Q: The target is a YolD-like family protein from Bhargavaea, and the binder is an 88-residue minibinder. All the structures and binding effects discussed here are plausible, but they are computed predictions, not measurements.

Target sequence: MLPEHLRELRKWQAEDDLVKQPDLSEWDLRQIQQEIDRAIRSRELTEVQTWRDGILHRHTGVIVSADISSQRIRLDEEWIEVAEIVHINVLE

Starting binder sequence: HMSNREQLLRFFRSLSPEAARRFERLLEALESEDANEEDVEAFSERVLRIFAQIGGISRAEILFFFILQAFLIRDLAEEVERRRRRRR

The predicted pose of the binder on its target:
Amino acid sequence: MLPEHLRELRKWQAEDDLVKQPDLSEWDLRQIQQEIDRAIRSRELTEVQTWRDGILHRHTGVIVSADISSQRIRLDEEWIEVAEIVHINVLE
Amino acid sequence: HMSNREQLLRFFRSLSPEAARRFERLLEALESEDANEEDVEAFSERVLRIFAQIGGISRAEILFFFILQAFLIRDLAEEVERRRRRRR
């Protein structure tokens, strides 16, 4: 298998994970809600991971606001599109 | 323009009128002057149950909702603390 084919398979798998998980269990939702509550209510330093064009980006900061019209959140002074977010975790 | 409260209500209205009514009742209970951290935990748990029952909500929508919810809860807690400081 060519390296190019392997990269394409990984890209499809990542997209499948983002699209294929439409029905989250109550346990999954609880974990997500608790982490976000911790990040925002306590103003904790947080890592936000985004996926775009096959590249994973890691952003670090405090989630300070959200904008519904643009579907973005603000991490310190950086705006991040929520649709690109694949993971949020509070840094301990 | 639109408050976090109204944005959250609008979100549930787009999914189900019943879900919106359930959420609004939970929100009114949370906004009472006697709400404490146990009430916040109960609110958060009951919102989770509404999402689990609806299903078919994308990760992005859930993340955005929980972010707005966390800001709402934080704003309520800060308002209570601000009132406490003025009474001293």

Take the first mutant, with phenylalanine 71 to tyrosine and arginine 74 to valine. Is it predicted to bind the target less well than the running best, which is the starting design?

A: Yes, far less well by prediction, so the starting design stays the running best. Both positions are on the binder's helix 4. Phe71 lies against the target's Ile40, Ile63, Val64 and Ser65. Tyr71 keeps Ile40 and Ser65 and gains a hydrogen bond to the backbone of Ser65, but loses Ile63 and Val64. Arg74 hydrogen-bonds through its side chain to the backbone of the target's Ile40 and rests on Arg41, whereas Val74 only rests on Arg41. A likely factor is that valine's side chain cannot hydrogen-bond, though the two mutations can't be separated here.

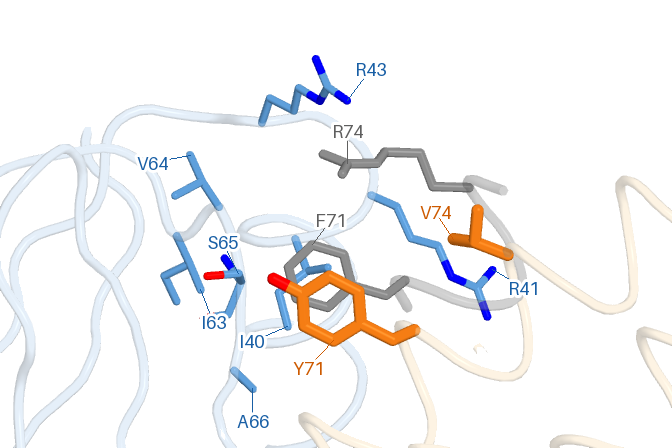
Phenylalanine 71 to tyrosine and arginine 74 to valine, with the old side chains gray, the new ones orange and the target's residues, including Ile40, Arg41, Val64 and Ser65, blue. Throughout, dashed lines are the polar contacts of just the one model drawn; the text follows the consensus of the predictions, so the two can differ.

Q: Sorry for my English, but I want to ask: after leucine 68 to valine and arginine 74 to alanine, both on helix 4, is the predicted binding going down?

A: Yes, it is predicted to go down, and the running best doesn't change. Leu68 only brushes the target's Ala66, and Val68 has no lasting contact. Ala74 reaches nothing on the target, so the hydrogen bond to Ile40's backbone and the contact with Arg41 both disappear. The salt bridge between the binder's Glu37 and the target's Arg41 is lost as well. Since Leu68 had little to lose, the shortened side chain at 74 is probably the larger part of the cost.

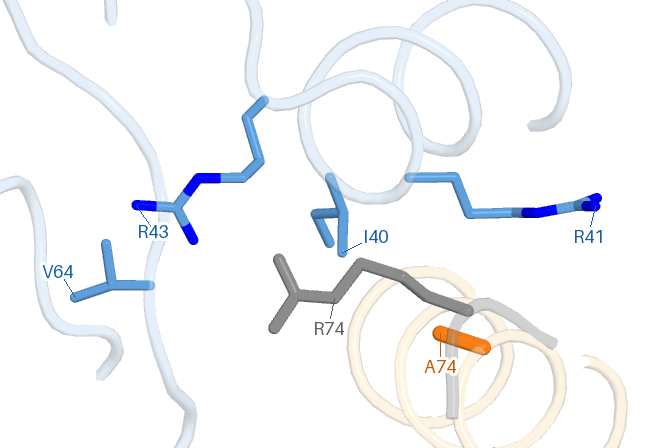
Arginine 74 to alanine, near the target's Ile40, Arg41, Arg43 and Val64.

Q: True or false: the mutant with alanine 52 to glutamate, on helix 3, and arginine 74 to phenylalanine would outperform the running best in predicted binding.

A: False, it is predicted to underperform by a wide margin, and the running best stays. Ala52 sits against the target's Glu26. Glu52 still touches that residue, but now sets one negative charge beside another, which probably costs something. Phe74 lies against the target's Arg41 and Arg43 but gives up the hydrogen bond to Ile40's backbone. New contacts elsewhere, such as Gln7 hydrogen-bonding to the backbone of the target's Ile68, don't make up for it.

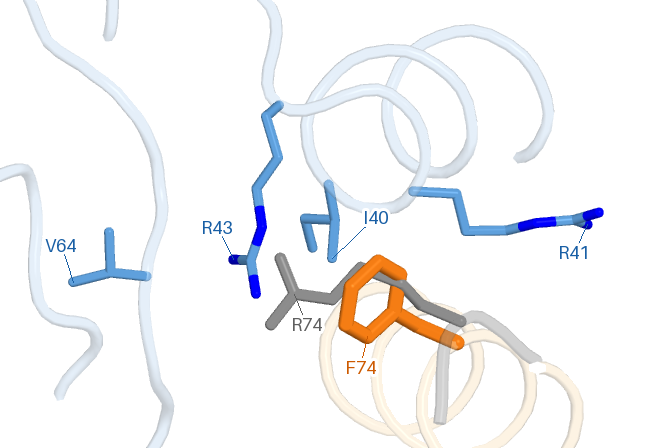
Arginine 74 to phenylalanine, near the target's Ile40, Arg41, Arg43 and Val64.

Q: Do glutamate 37 to aspartate, alanine 60 to leucine and leucine 63 to aspartate together weaken or strengthen predicted binding?

A: They weaken it, by prediction, so the running best carries on unchanged. Glu37, on helix 3, makes a salt bridge with the target's Arg41, and the shorter Asp37 makes no lasting contact. On helix 4, Ala60 grazes the target's Val82 and Ala83, while Leu60 holds on to neither. Leu63 rests on the target's Ile85, and Asp63 touches nothing. A charged side chain probably suits that greasy spot badly, but three mutations share the result.

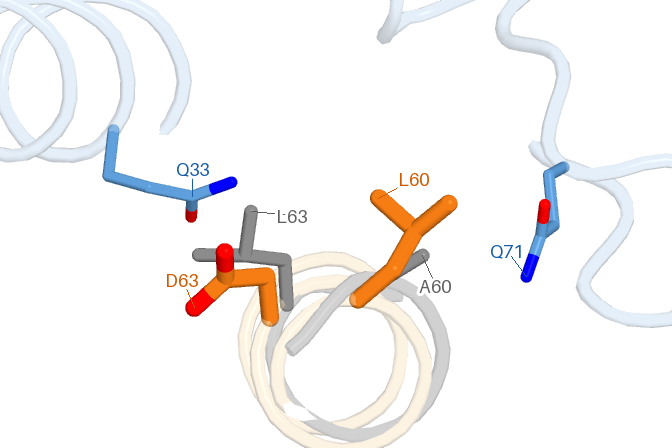
Leucine 63 to aspartate and alanine 60 to leucine, with the old binder laid onto the new pose, near the target's Gln33 and Gln71.

Q: Is the mutant with glutamate 37 to glutamine and phenylalanine 51 to asparagine, both on helix 3, predicted to bind less well than the running best?

A: Yes, less well by prediction, and it is not carried forward. Gln37 has no charge, so the salt bridge with the target's Arg41 goes, although the binder's Glu41 picks up one with the same arginine. Phe51 only skims the target's Leu29, and Asn51 doesn't reach it. The whole binder also shifts in its modelled pose. With the salt bridge replaced, the contacts don't fully explain the loss.

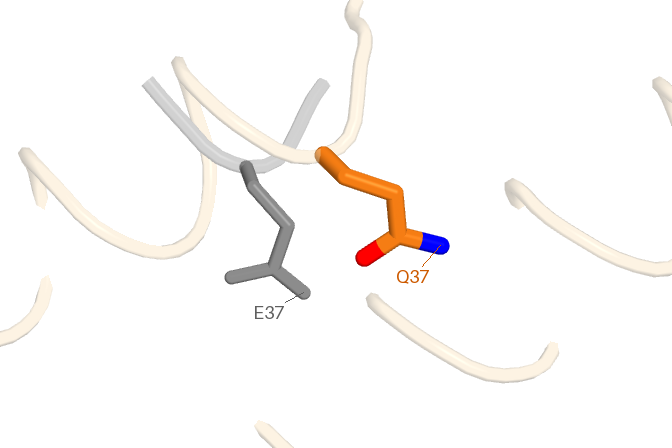
Glutamate 37 to glutamine, with the old binder laid onto the new pose and no target residue close enough to be drawn.

Q: After leucine 63 to tyrosine and phenylalanine 66 to threonine, both on helix 4, does the predicted binding go down?

A: No, it is predicted to stay about level, so the running best is kept. Tyr63 reaches much further than Leu63: it lies against the target's Ile32, Ile36, Ile85, His87 and Ile88, and hydrogen-bonds to His87 and to the backbone of Ile88. Phe66 covers the target's Ile32, Gln33 and Ile36, while the smaller Thr66 keeps only Gln33 and Ile36. Perhaps the gains at 63 offset a loss at 66, but the pair can't be split.

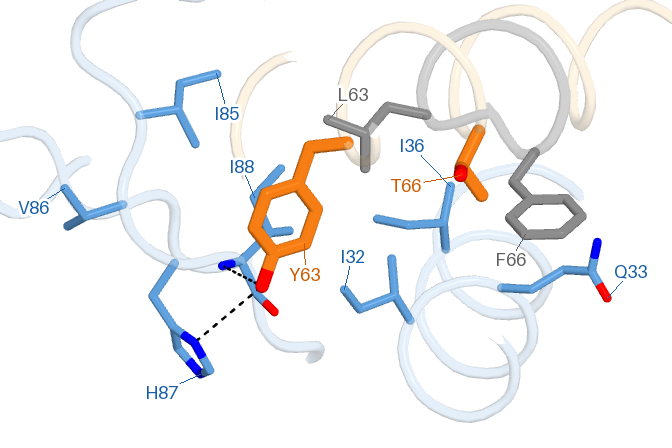
Leucine 63 to tyrosine and phenylalanine 66 to threonine, near the target's Ile32, Ile36, Ile85, His87 and Ile88.

Q: True or false: the mutant with glutamate 45 to lysine, on helix 3, and phenylalanine 66 to methionine would outperform the running best, by prediction.

A: False, it is predicted to underperform, and the running best stands. Glu45 sits uneasily near the target's Glu26, another negative charge. Lys45 leaves that clash but settles against the target's Arg30, which is positive like itself. Met66 keeps Phe66's three partners, Ile32, Gln33 and Ile36, and adds Leu29. The pose shifts too. Counted this way the interface looks no poorer, so the contacts don't explain the drop.

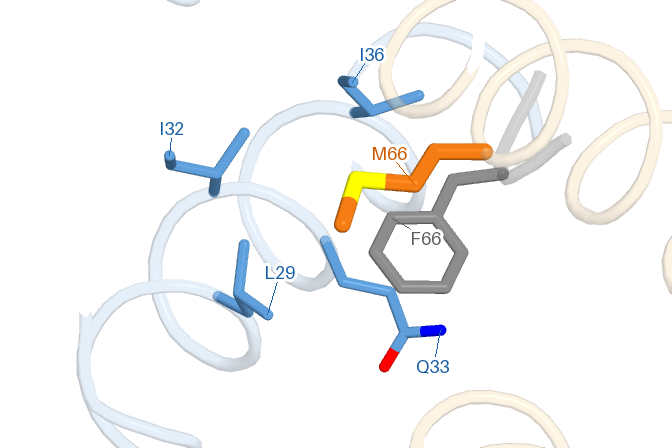
Phenylalanine 66 to methionine, near the target's Leu29, Ile32, Gln33 and Ile36.

Q: Do isoleucine 67 to glutamine, glutamine 69 to asparagine and alanine 70 to valine, all on helix 4, weaken or strengthen predicted binding?

A: They weaken it greatly, by prediction, and none is carried forward. In the running best, Ile67 nestles among the target's Ile36, Ile40 and Ile73, Ala70 rests on Ile40, and Gln69 just meets Gln33. For the mutant, the modelling gives no placement that can be trusted, so its new contacts can't be described. Putting polar glutamine where isoleucine meets three isoleucines is a plausible cause, but the other two mutations may contribute.

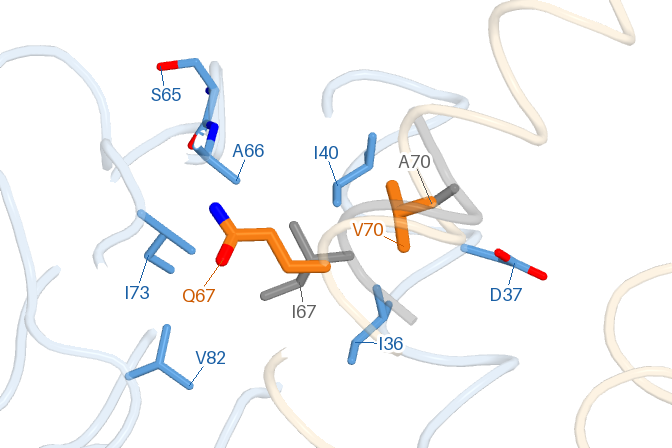
Isoleucine 67 to glutamine and alanine 70 to valine, with the mutant laid onto the earlier design's pose, near the target's Ile36, Ile40 and Ile73.

Q: Is the mutant with serine 3 to arginine and phenylalanine 11 to leucine, both on helix 1, predicted to bind less well than the running best?

A: No, it is predicted to bind better, and it becomes the new running best with both mutations kept. Ser3 touches nothing on the target, while Arg3 forms a salt bridge with Asp67, a match of opposite charges. Phe11 also makes no lasting contact, while Leu11 rests on the target's Ile68. Nearby, Gln7 now hydrogen-bonds to the backbones of the target's Ala66 and Ile68, and Arg10 to Ser69. The salt bridge from Glu37 to the target's Arg41 is lost, apparently at an affordable price. The mutations' shares are unknown.

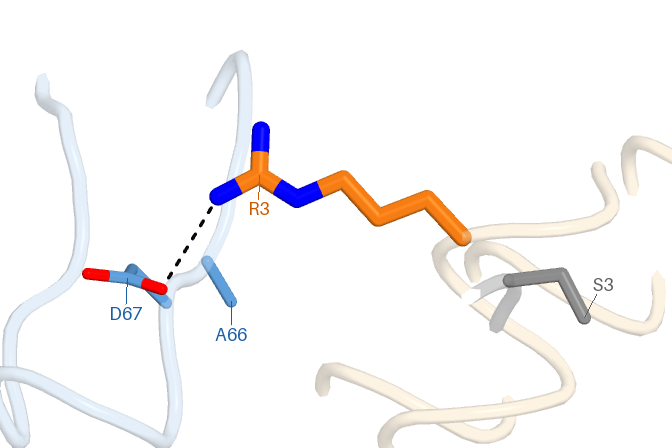
Serine 3 to arginine, near the target's Ala66 and Asp67.

Q: On this new running best, after leucine 11 back to phenylalanine and glutamine 69 to arginine, is the predicted binding going down?

A: No, it is predicted to stay about level, so Leu11 and Gln69 remain. Phe11 rests on the target's Ile68, just as Leu11 does. On helix 4, Gln69 hydrogen-bonds to the target's Gln33, while Arg69 lies against Gln33 and forms a salt bridge with Asp37. One polar contact seems to be traded for another at little net gain.

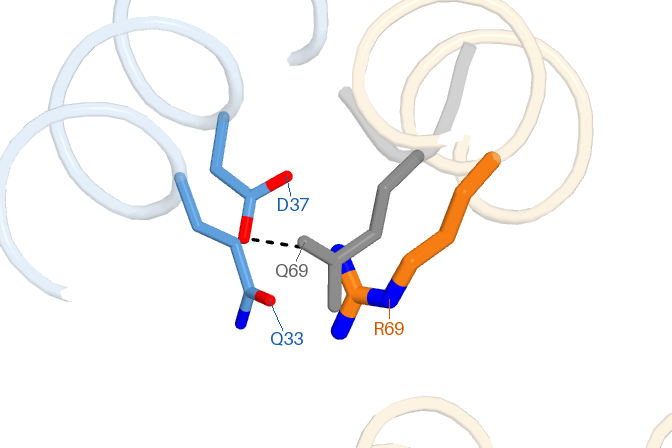
Glutamine 69 to arginine, near the target's Gln33 and Asp37.

Q: True or false: the mutant with glutamate 45 to glutamine and leucine 63 to glutamate would outperform the running best in predicted binding.

A: False, it is predicted to underperform, and the running best is unchanged. Glu45 now forms a salt bridge with the target's Arg30, which uncharged Gln45 only grazes. Leu63 lies against the target's Val82 and Ile85, while Glu63 touches Ile36 instead. The hydrogen bonds from Gln7 and Arg10 on helix 1 go too. Charge is probably unwelcome at 63, where the neighbors are greasy, but the loss at 45 is mixed in.

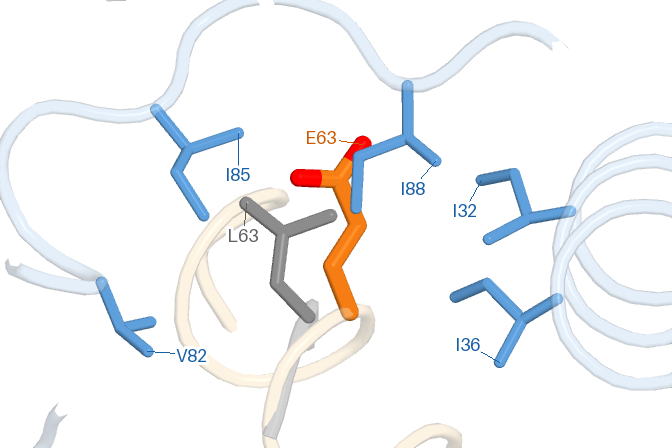
Leucine 63 to glutamate, near the target's Ile32, Ile36, Val82, Ile85 and Ile88.

Q: Do phenylalanine 66 to glutamine and arginine 74 to valine weaken or strengthen predicted binding?

A: They weaken it, by prediction, so both original residues stay. Phe66 covers the target's Leu29, Ile32, Gln33 and Ile36. Gln66 keeps Ile32 and Gln33, and its backbone hydrogen-bonds to Gln33. Val74 again rests on Arg41 without the hydrogen bond to Ile40's backbone. The pose shifts, and Gln7 and Leu11 on helix 1 come away from the target's Ile68. The missing hydrogen bond at 74 is one likely cost, though not a proven one.

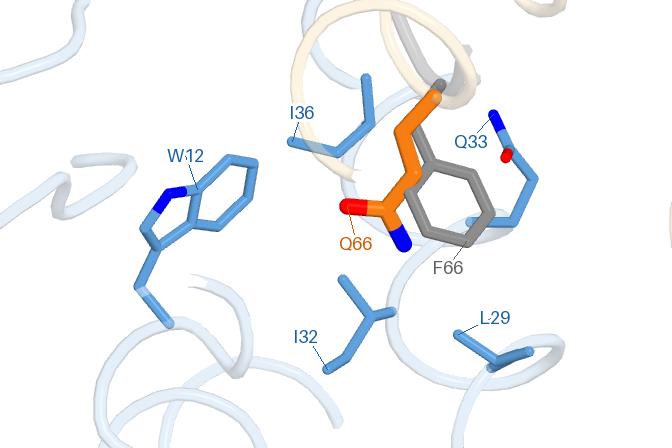
Phenylalanine 66 to glutamine, near the target's Leu29, Ile32, Gln33 and Ile36.

Q: Is the mutant with alanine 60, alanine 70 and phenylalanine 71 all changed to leucine predicted to bind less well than the running best?

A: Yes, far less well by prediction, and the running best holds. Leu60 lies against the target's Val82 and Ala83, which Ala60 only grazes, and Leu70 adds Ile36 and Asp37 to Ala70's contact with Ile40. Leu71, however, loses Phe71's contacts with Ile63 and Val64. Elsewhere Arg59 drops its hydrogen bond to Ile85's backbone, and Leu63 leaves Ile85. The added bulk at 60 and 70 may push helix 4 out of its best fit, but the three mutations are not separated.

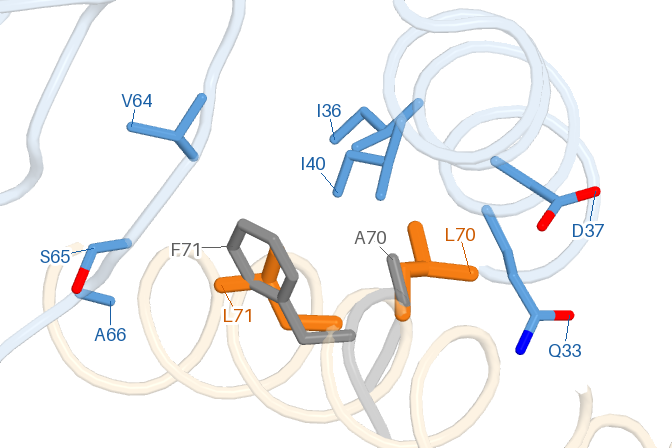
Phenylalanine 71 to leucine and alanine 70 to leucine, near the target's Ile36, Asp37, Ile40, Val64 and Ser65.

Q: After glutamine 7 to histidine, phenylalanine 66 to tryptophan and arginine 74 to tyrosine, is the predicted binding going down?

A: Yes, it is predicted to go down a long way, and nothing is carried forward. His7 still rests on the target's Ile68 but loses Gln7's hydrogen bonds to the backbones of Ala66 and Ile68. Trp66 keeps Ile32, Gln33 and Ile36 but not Leu29. Tyr74 touches Arg41 without the hydrogen bond to Ile40's backbone. Losing hydrogen bonds at both 7 and 74 probably hurts, in unknown proportion.

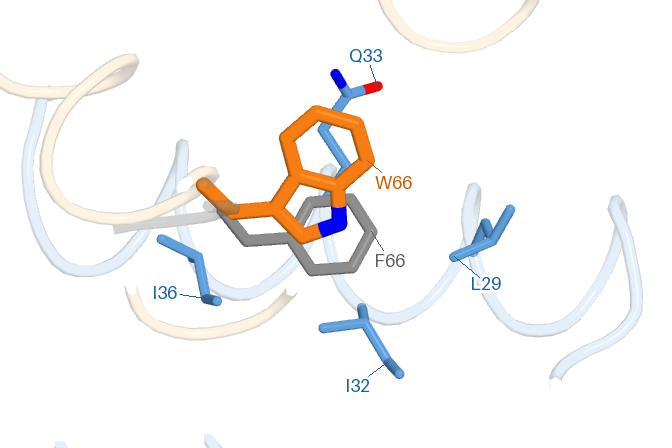
Phenylalanine 66 to tryptophan, near the target's Leu29, Ile32, Gln33 and Ile36.

Q: True or false: the mutant with alanine 60 to threonine, phenylalanine 64 to leucine and alanine 77 to leucine, all on helix 4, would outperform the running best, by prediction.

A: True, it is predicted to outperform it, so it becomes the running best with all three mutations kept. Thr60 settles against the target's Val82 and Ala83, which Ala60 only grazes. Leu64 keeps Phe64's contacts with Ile68, Gln71 and Val82 and gives up Asp67 and Arg72. Leu77 just meets Arg41, where Ala77 met nothing. Threonine's modest extra size may suit the spot at 60, but the credit belongs to the three together.

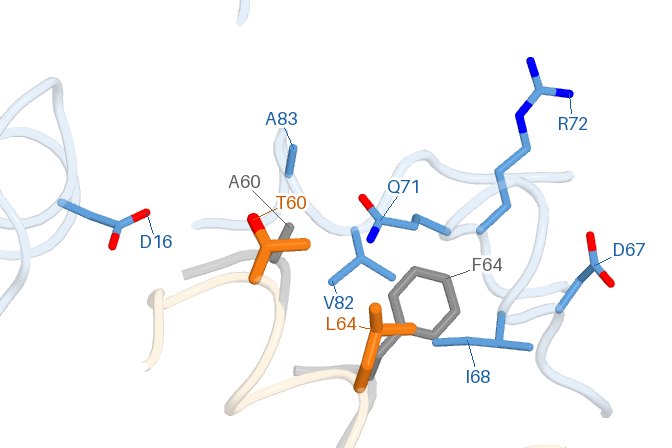
Phenylalanine 64 to leucine and alanine 60 to threonine, near the target's Ile68, Gln71, Val82 and Ala83.

Q: Do leucine 11 to isoleucine, arginine 59 to phenylalanine and phenylalanine 71 to tyrosine weaken or strengthen predicted binding?

A: They weaken it, by prediction, and the running best stays. Ile11 loses Leu11's contact with the target's Ile68. Arg59's side chain hydrogen-bonds to the backbones of the target's Ala83 and Ile85, which Phe59 cannot do; it lies against Ile32 and Val86 instead. Tyr71 again gains a hydrogen bond to Ser65's backbone and loses Ile63 and Val64. The lost hydrogen bonds at 59 are a likely part of the cost, but all three positions give something up.

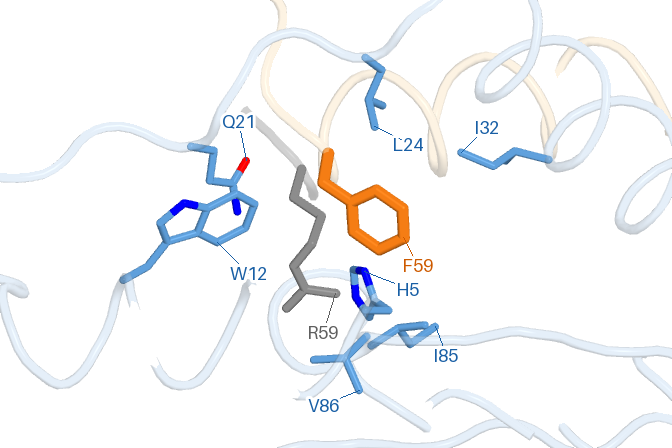
Arginine 59 to phenylalanine, near the target's Ile32, Ile85 and Val86.

Q: Is the mutant with glutamate 31 to leucine, on helix 2, and alanine 42 to arginine, on helix 3, predicted to bind less well than the running best?

A: No, about as well by prediction, so the running best is kept as it is. Neither position has a lasting contact with the target before or after the change, which probably explains the small effect. The one gain is elsewhere, where Arg3 adds a hydrogen bond to the backbone of the target's Ala66.

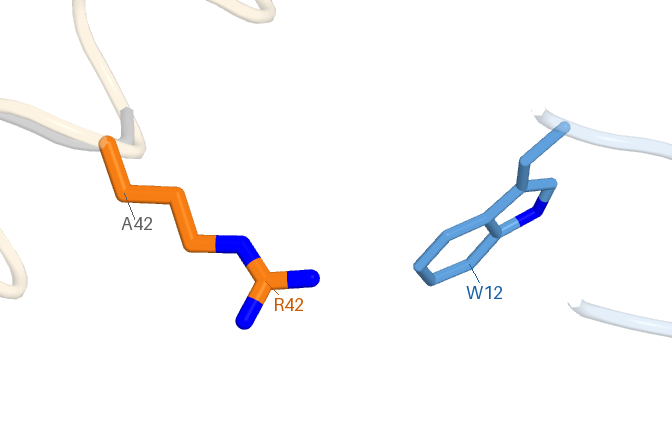
Alanine 42 to arginine, with the old binder laid onto the new pose, near the target's Trp12.

Q: Which design ends up as the overall best?

A: The one carrying serine 3 to arginine, phenylalanine 11 to leucine, alanine 60 to threonine, phenylalanine 64 to leucine and alanine 77 to leucine. It is predicted to bind better than the starting design.

Final binder sequence: HMRNREQLLRLFRSLSPEAARRFERLLEALESEDANEEDVEAFSERVLRIFAQIGGISRTEILLFFILQAFLIRDLLEEVERRRRRRR

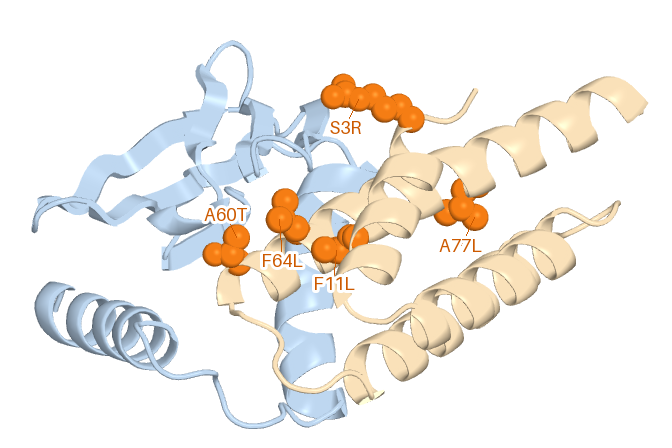
The whole final complex, with the target pale blue, the binder pale orange and the side chains that differ from the start shown as orange spheres.

Q: So what does this target want from a binder?

A: The predictions favor a greasy face on helix 4 set against the target's isoleucines and valines. Ile67 and a small Ala70 sit there, and the mutants that change them do far worse. Phe71 is best left alone, since tyrosine and leucine both lose contacts and appear only in weaker mutants. Position 63 favors leucine or perhaps tyrosine, while aspartate and glutamate come with losses. Phe66 is a sound default, though threonine ties when paired with Tyr63.

Around that face, the predictions favor side chains that hydrogen-bond to the target's backbone. Arg74 does so at Ile40, and every mutant replacing it, with valine, alanine, phenylalanine or tyrosine, does worse, though always with other mutations present. Arg59 and Gln7 look useful for the same reason, on thinner evidence.

On helix 1, Arg3 answers the negative Asp67, and Leu11 covers Ile68. Position 60 seems to favor threonine over leucine, and leucine is well accepted at 64. Keeping Glu45 is the safer choice, while the Glu37 salt bridge seems dispensable, since the better designs lack it. What to avoid is charge among the greasy contacts, negative charge beside Glu26, and extra bulk at 60 and 70. Because nearly every mutant combines mutations, these are leanings, not rules.